# Minibinder mutations against a Bacteroides TlpA family reductase

The target was a TlpA family protein disulfide reductase from Bacteroides, possibly a single domain of it.

Target sequence: MKDTAGKEWGNAEVSGRPMVLNFWYTSCGPCIGEMPELNKWVELYPDVTYLATTFDSAAQIKKIVESRPFRFTQIADELFFFDTFHVSGMPVTILTDKKGIIRHIEEGTGMAKLRYMTDLLKRMVEE

Starting binder, 63 residues: MKVLAVAPIKVNGEQMYLVLGEEDGELILRLSDEEVEYDPENASEEIVEIAKKNNYSVTRRLR

The two are predicted to dock like this:
Amino acid sequence: MKDTAGKEWGNAEVSGRPMVLNFWYTSCGPCIGEMPELNKWVELYPDVTYLATTFDSAAQIKKIVESRPFRFTQIADELFFFDTFHVSGMPVTILTDKKGIIRHIEEGTGMAKLRYMTDLLKRMVEE
Amino acid sequence: MKVLAVAPIKVNGEQMYLVLGEEDGELILRLSDEEVEYDPENASEEIVEIAKKNNYSVTRRLR
């Protein structure tokens, strides 16, 4: 695995780390606007799995990320969970704890929402 | 855990699976290296119902 952390994964019971799943697309201004704060999570809490999912292509993602860093692991060409969670407005951010339990689903972004999620993420890491 | 949805994804070039399930009235989201079978009938509706029971609002989750 080429993950920056070098952490082992790939067995069915590897949980023990919180996970953040972010739904976005490359033309979503608010999604892009929150990336600096999301990137801070990656640096502050490296023992968390950070995934960003979009229906856009890898090429479209690359064009944005070249100038606007987004340090989540990128999942391209994904429509299944957008339909599953009925995602119609973005960003949407799902936070799961070390047991895999979804603790929060946030639609939209903003200072108060990012602060709430940051506090929750910190609590989940410390649990 | 009752498996509700499975999405194949690539993580750093490795085939992985996002697995959504339910256990004891809670939604579980896990990353797996093994494909997991599930019955896709009405899974989307069940997920919405569980979210409603747990007061998960996509628009407002703050209390």
């Amino acid at each position: 695995m080429k993950d920056t952390a070098g952490k082992e994964w790939g067995n069915a019971e590897v949980s023990g780390r919180p996970m953040v799943l972010n739904f976005w697309y490359t033309s979503c201004g608010p999604c892009i606007g929150e990336m600096p704060e999301l990137n801070k999570w990656v640096e502050l809490y490296p023992d968390v799995t950070y995934l960003a999912t979009t229906f856009d292509s890898a090429a479209q993602i690359k064009k944005i990320v070249e100038s606007r860093p987004f340090r989540f692991t990128q999942i391209a060409d994904e429509l299944f969970f957008f339909d599953t969670f009925h995602v119609s407005g973005m960003p949407v951010t799902i936070l799961t704890d070390k047991k895999g339990i979804i603790r929060h689903i946030e639609e939209g972004t903003g200072m108060a929402k990012l602060r709430y999620m940051t506090d929750l993420l910190k609590r989940m890491v410390e649990e | 855990m009752k498996v509700l949805a499975v999405a194949p994804i690539k993580v750093n070039g490795e085939q992985m699976y996002l697995v959504l399930g339910e256990e004891d009235g809670e939604l579980i989201l896990r990353l797996s290296d093994e494909e997991v079978e599930y019955d896709p009938e009405n899974a989307s509706e069940e997920i919405v119902e569980i979210a409603k029971k747990n007061n998960y609002s996509v628009t407002r989750r703050l209390r």

The target's site included helical residues F80, F81, T84 and F85, strand residues M19, L21, I105 and E107, and loop residues W9, H86 and K99 to I102. All structures and outcomes here came from prediction rather than experiment. Each design was compared with the template, the best binder up to that point.

## 1. L20I, L27I, I28Y, R30Q

In the computational screen, L20I, L27I, I28Y and R30Q were predicted to weaken binding greatly. In the template, binder L20 lay against target F85, while L27, I28 and R30 ran along target K99 to I102, with L27 pairing backbones with I102. The variant could not be placed reliably, leaving the cause unresolved.

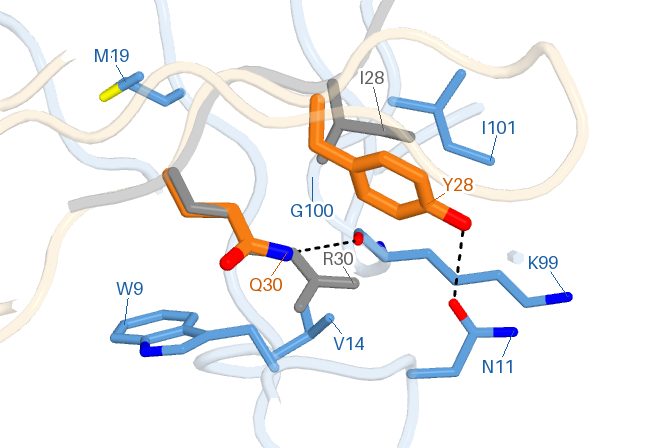
R30Q and I28Y near target K99, G100 and I101, with old side chains gray, new ones orange and target residues blue. These views use one predicted model apiece and draw its polar contacts as dashes; a bond that most other predictions lack is treated as absent in the text.

## 2. N55G, Y56F

With N55G and Y56F, the complex was expected to form about as readily. Binder position 55 made no lasting contact either way. Removing the Y56 hydroxyl cost a hydrogen bond to the target I102 backbone, but F56 packed against target F85 and I105 in a shifted pose, perhaps an even trade.

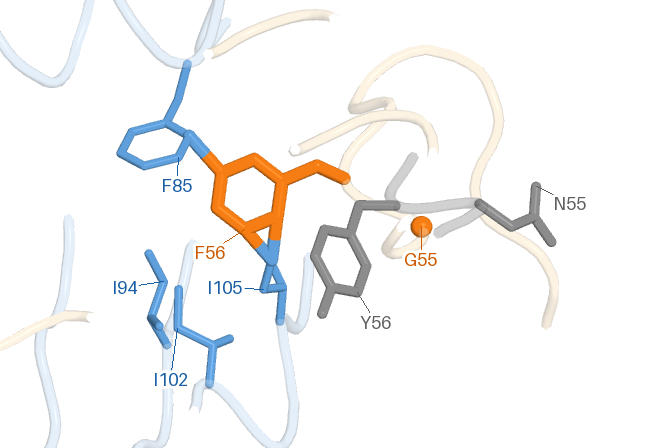
Y56F and N55G with target F85, I102 and I105, the old binder overlaid on the new pose.

## 3. K10E, L31N, S57T, R61N

K10E, L31N, S57T and R61N were predicted to reduce affinity. The pose moved, and polar N31 lost the leucine's contact with target W9, a plausible cost. Binder T57 reached target E107, while positions 10 and 61 stayed peripheral.

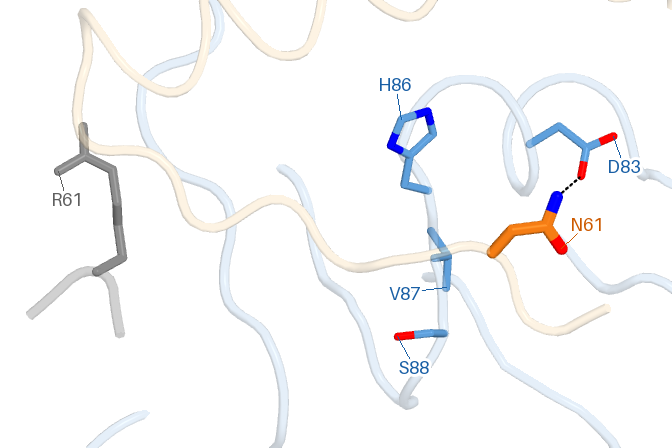
R61N near target H86 and S88, the old binder overlaid on the new pose.

## 4. D33E, Y38N

With D33E and Y38N applied, modelled binding was roughly maintained. The longer E33 reached target K7 as the pose shifted, and N38 gave up a glancing contact with target F80. Both original loop residues had been marginal, which may explain the tolerance.

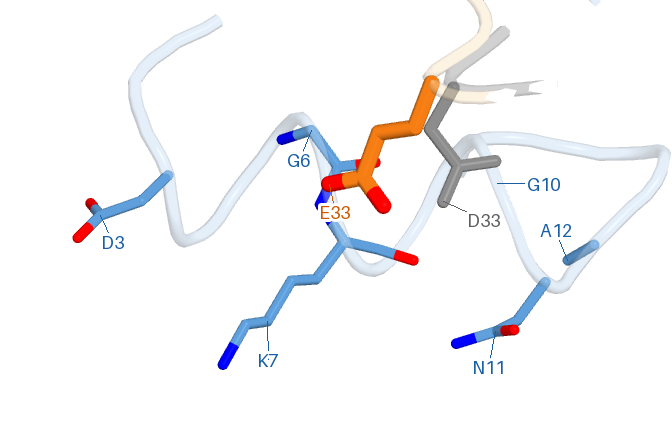
D33E with target K7, G10, N11 and A12.

## 5. V11T, L27F, I28Q, D33Y

V11T, L27F, I28Q and D33Y made the binder a far poorer predicted partner. No trustworthy pose emerged. Binder V11 and D33 had only grazed the target, so suspicion fell on L27 and I28, which had packed along target G100 to I102 and were also replaced in design 1.

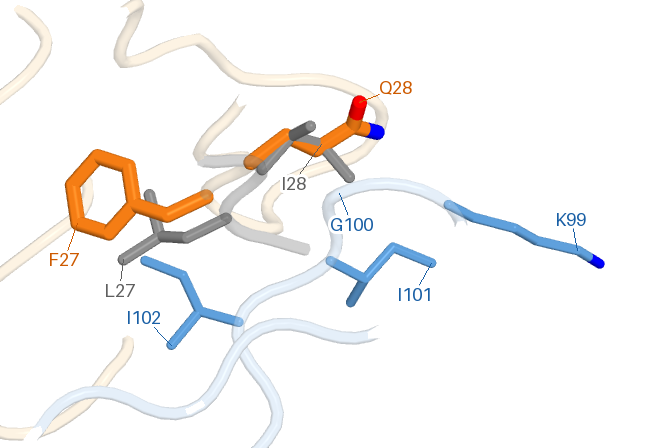
I28Q and L27F beside target G100, I101 and I102.

## 6. R30S, L31F, S44G, L62Y

For the R30S, L31F, S44G and L62Y variant, computed binding strength was lower than the template's. The larger F31 kept target W9 and added V14, M19 and L51, while G44 remained marginal. However, the pose shifted, S30 lost the hydrogen bond to the target K99 backbone, Y62 left target Y116, and binder L29 left target L21. The ring's extra contacts apparently did not compensate.

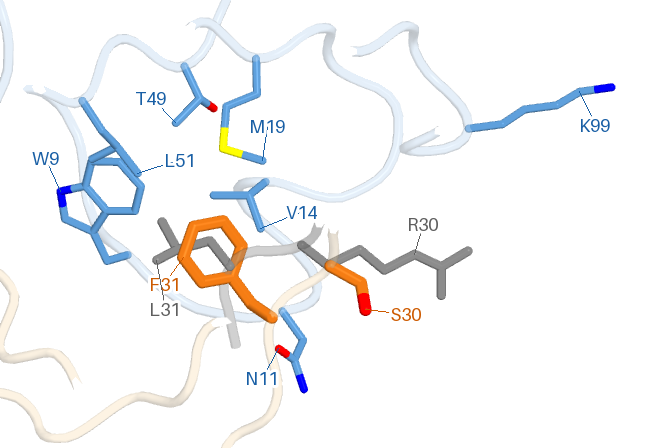
L31F and R30S with target W9, V14, M19, L51 and K99.

## 7. A5V, V6I, A7D, L29Y

The screen predicted that A5V, V6I, A7D and L29Y would sharply weaken binding, and gave no dependable pose. Binder A5 and A7 had rested on target F80, with A7 also on F81. L29 had sat among target M19, L21, F81, T96 and I102. A charge against those rings or a tyrosine in that hydrophobic pocket could each have been disruptive.

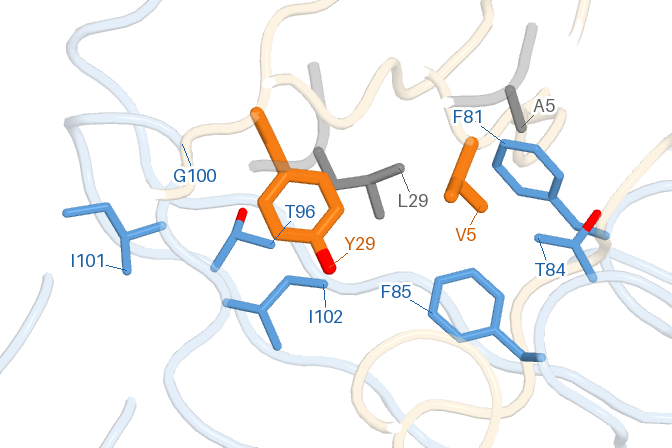
L29Y and A5V with target F81, T84, T96 and I102, the variant overlaid on the earlier pose.

## 8. E14R, V58I

With E14R and V58I, the complex was predicted to form about as readily as before. Binder position 14 traded target M1 for packing on W9 and a hydrogen bond to its backbone. I58 reached target F85, where valine had made no lasting contact. The pose shifted, and these gains brought no clear benefit.

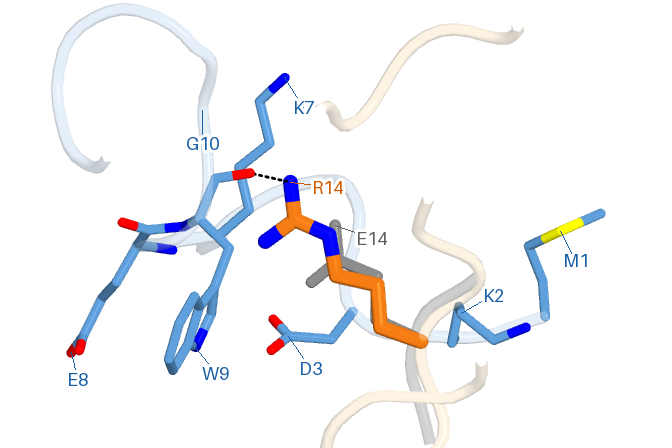
E14R with target M1 and W9.

## 9. V58I, T59Y

V58I with T59Y was predicted to enhance affinity. Binder I58 packed against target F85, I105 and E107. Where T59 had only brushed E107, Y59 lay against target F85 and H86 and hydrogen-bonded to the T84 backbone, using both its ring and its polar hydroxyl. Since V58I had not helped in design 8, the tyrosine or the pairing probably mattered. This design became the template.

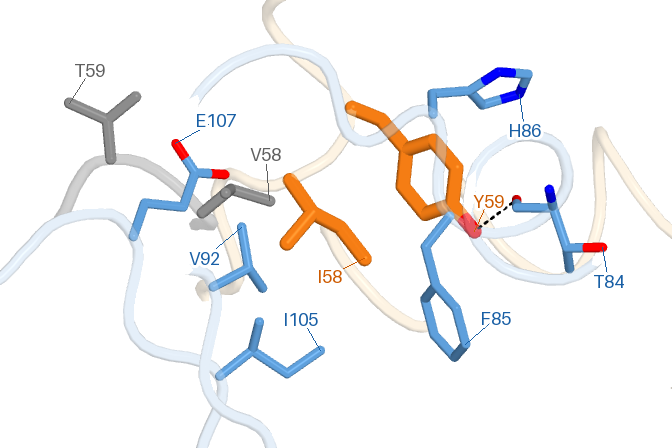
V58I and T59Y with target T84, F85, H86, I105 and E107.

## 10. A5Y, M16V, I28T, S57Y

With A5Y, M16V, I28T and S57Y applied, predicted binding was reduced. Y5 spread over target F80, F81 and T84, and Y57 reached E107, but binder A7, L20 and I58 lost target F80, F81 and E107 respectively. The tyrosines may have displaced existing packing. V16 also loosened from target W9, while T28 met target G100 and I101 with less hydrophobic surface.

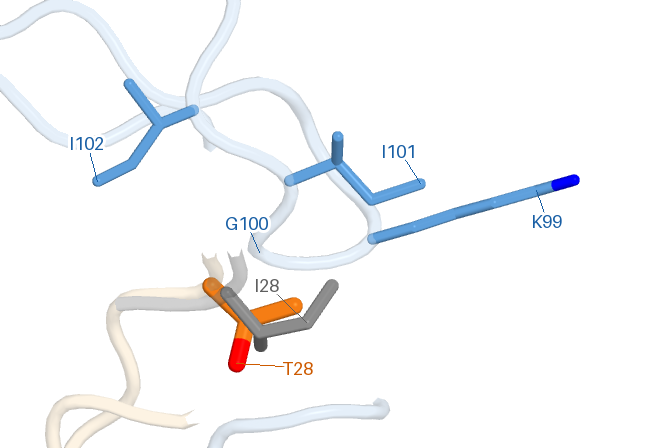
I28T beside target G100 and I101.

## 11. L20Q, S32A, S57A, R61K

L20Q, S32A, S57A and R61K made the binder much worse in the model. Q20 kept target F85 but lost F81, and K61 lost arginine's salt bridge to target E107 and hydrogen bond to S88. In the shifted pose, A32 met target W9 and A57 paired backbones with T84, but binder L29 left F81. A polar amide among the target's phenylalanines was one likely cost.

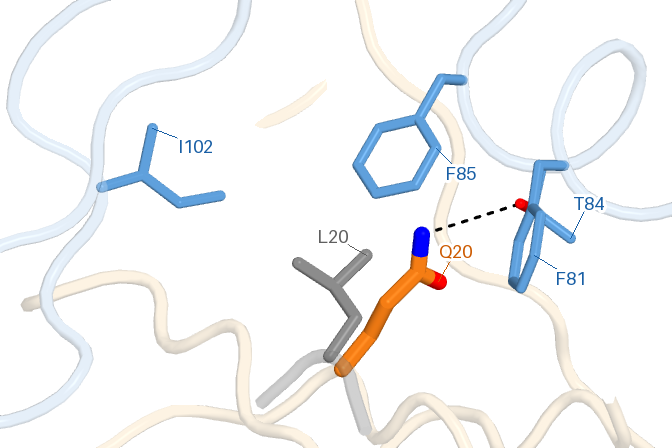
L20Q with target F81 and F85.

## 12. V11I, E14R, S44E, Y56F

For the V11I, E14R, S44E and Y56F variant, computed binding strength exceeded the template's. I11 packed on target T73 and E44 hydrogen-bonded to target H86, both previously faint contacts. F56 gave up the bond to the target I102 backbone but added H104 to its packing on I102 and I105. R14 made no lasting contact, and binder I58 gained target V87 and V92. No single mutation could be credited, and all were carried into the new template.

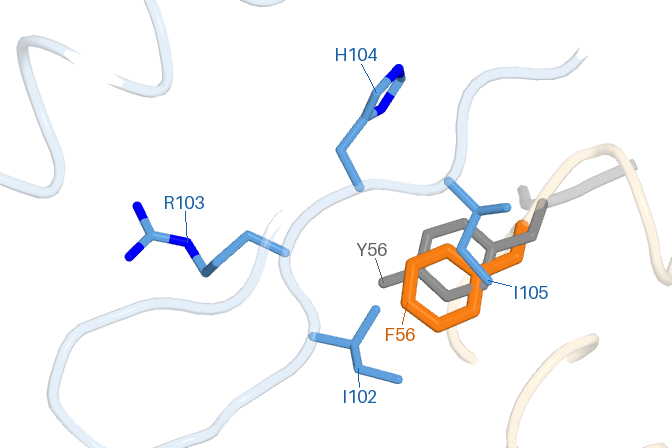
Y56F with target I102, H104 and I105.

## 13. A7T, L20Y, L29I, R30E

In the screen, A7T, L20Y, L29I and R30E were predicted to weaken binding severely. The pose shifted: T7 lost target F81, Y20 moved from F85 to F80, and E30 stayed marginal. I29 kept its backbone bond to target G100 but exchanged F81 and T96 for I94. Losing packing around F81 suggested that side-chain shape mattered here as well as hydrophobicity.

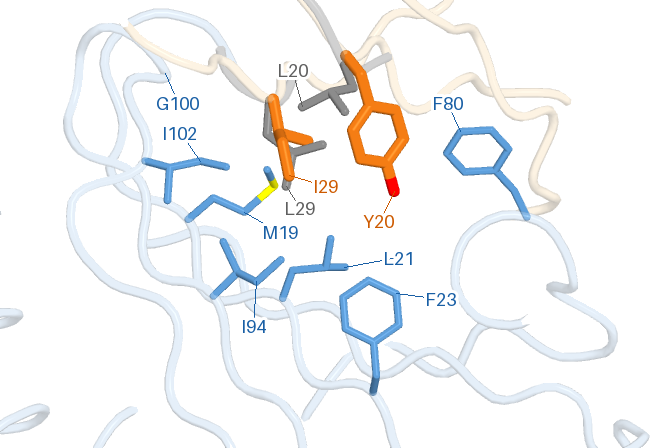
L29I and L20Y with target M19, L21, F80, I94 and I102.

## 14. M1L, A7F

With M1L and A7F, the complex was expected to form far less readily. Binder position 1 stayed off the target, pointing to A7F as the likely cause. F7 added target T84 to alanine's F80 and F81, but binder L29 lost target L21, and I58 lost V87 and V92. The ring probably propped the surfaces apart.

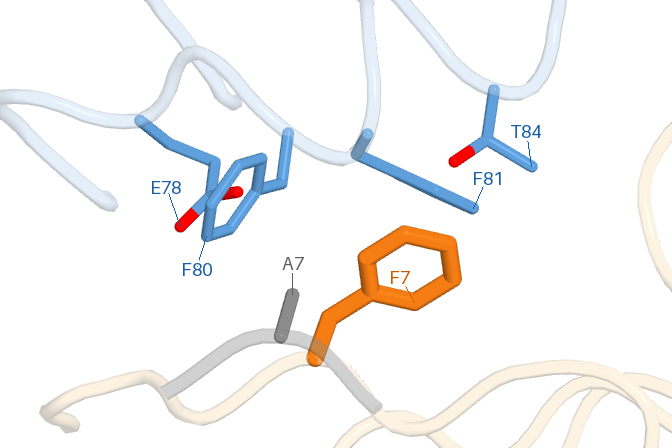
A7F with target F80, F81 and T84.

## 15. R30S, R61E

R30S and R61E were predicted to roughly preserve affinity. Binder position 30 only skimmed the target before and after. E61 lost the salt bridge to target E107, suggesting that this bridge contributed little and was unlikely to explain design 11.

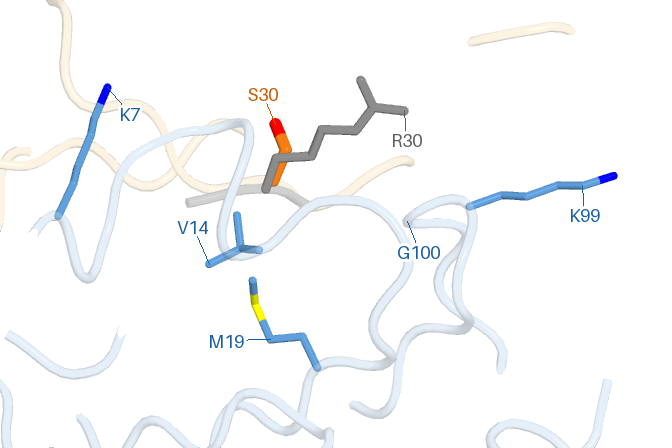
R30S near target M19 and K99.

## 16. I11F, E26S, L31P, Y59V

With I11F, E26S, L31P and Y59V applied, modelled binding was reduced. F11 extended from target T73 to T49 and L51, but S26 loosened from I101, and V59 lost all the tyrosine's contacts with T84, F85 and H86. P31 still touched target V14, although proline suits strands poorly. The result was consistent with a role for Y59 without isolating it.

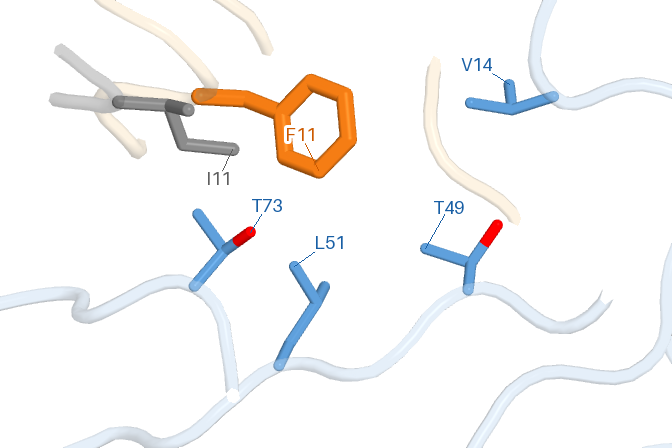
I11F with target T49, L51 and T73.

## The best design and what the target favored

Design 12 was best overall, carrying V11I, E14R, S44E, Y56F, V58I and T59Y. It was predicted to bind far better than the start, with a confidently modelled interface.

Final sequence: MKVLAVAPIKINGRQMYLVLGEEDGELILRLSDEEVEYDPENAEEEIVEIAKKNNFSIYRRLR

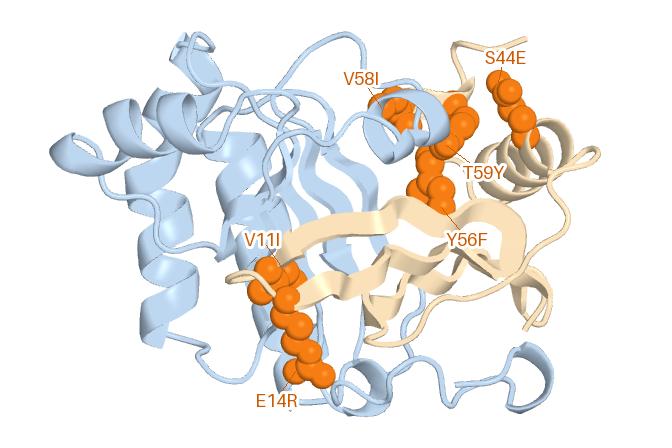
The whole final complex, with the target pale blue, the binder pale orange and side chains that differ from the start as orange spheres.

The predictions favored a hydrophobic core: a small binder A7 against target F80 and F81, L18 against L21 and F81, L20 against F85, and L29 in the pocket of M19, L21, F81, T96 and I102. They also favored keeping binder L27, I28 and L29 along target G100 to I102, anchored by backbone hydrogen bonds, and L31 beside target V14.

The gains came in designs that extended this core. Binder position 56 suited an aromatic ring near target I102 and I105, position 58 a hydrophobic side chain near V87 and V92, and position 59 a tyrosine at T84 to H86. Binder I11 and E44 added contacts at the rim, while positions 30 and 61 tolerated changes of charge in the final template.

The predictions argued against bulk or polarity at binder position 7 and against replacing L20, L27, I28, L29 or L31, although the evidence came from combined mutations. Larger side chains that added contacts were generally disfavored when existing core packing was lost.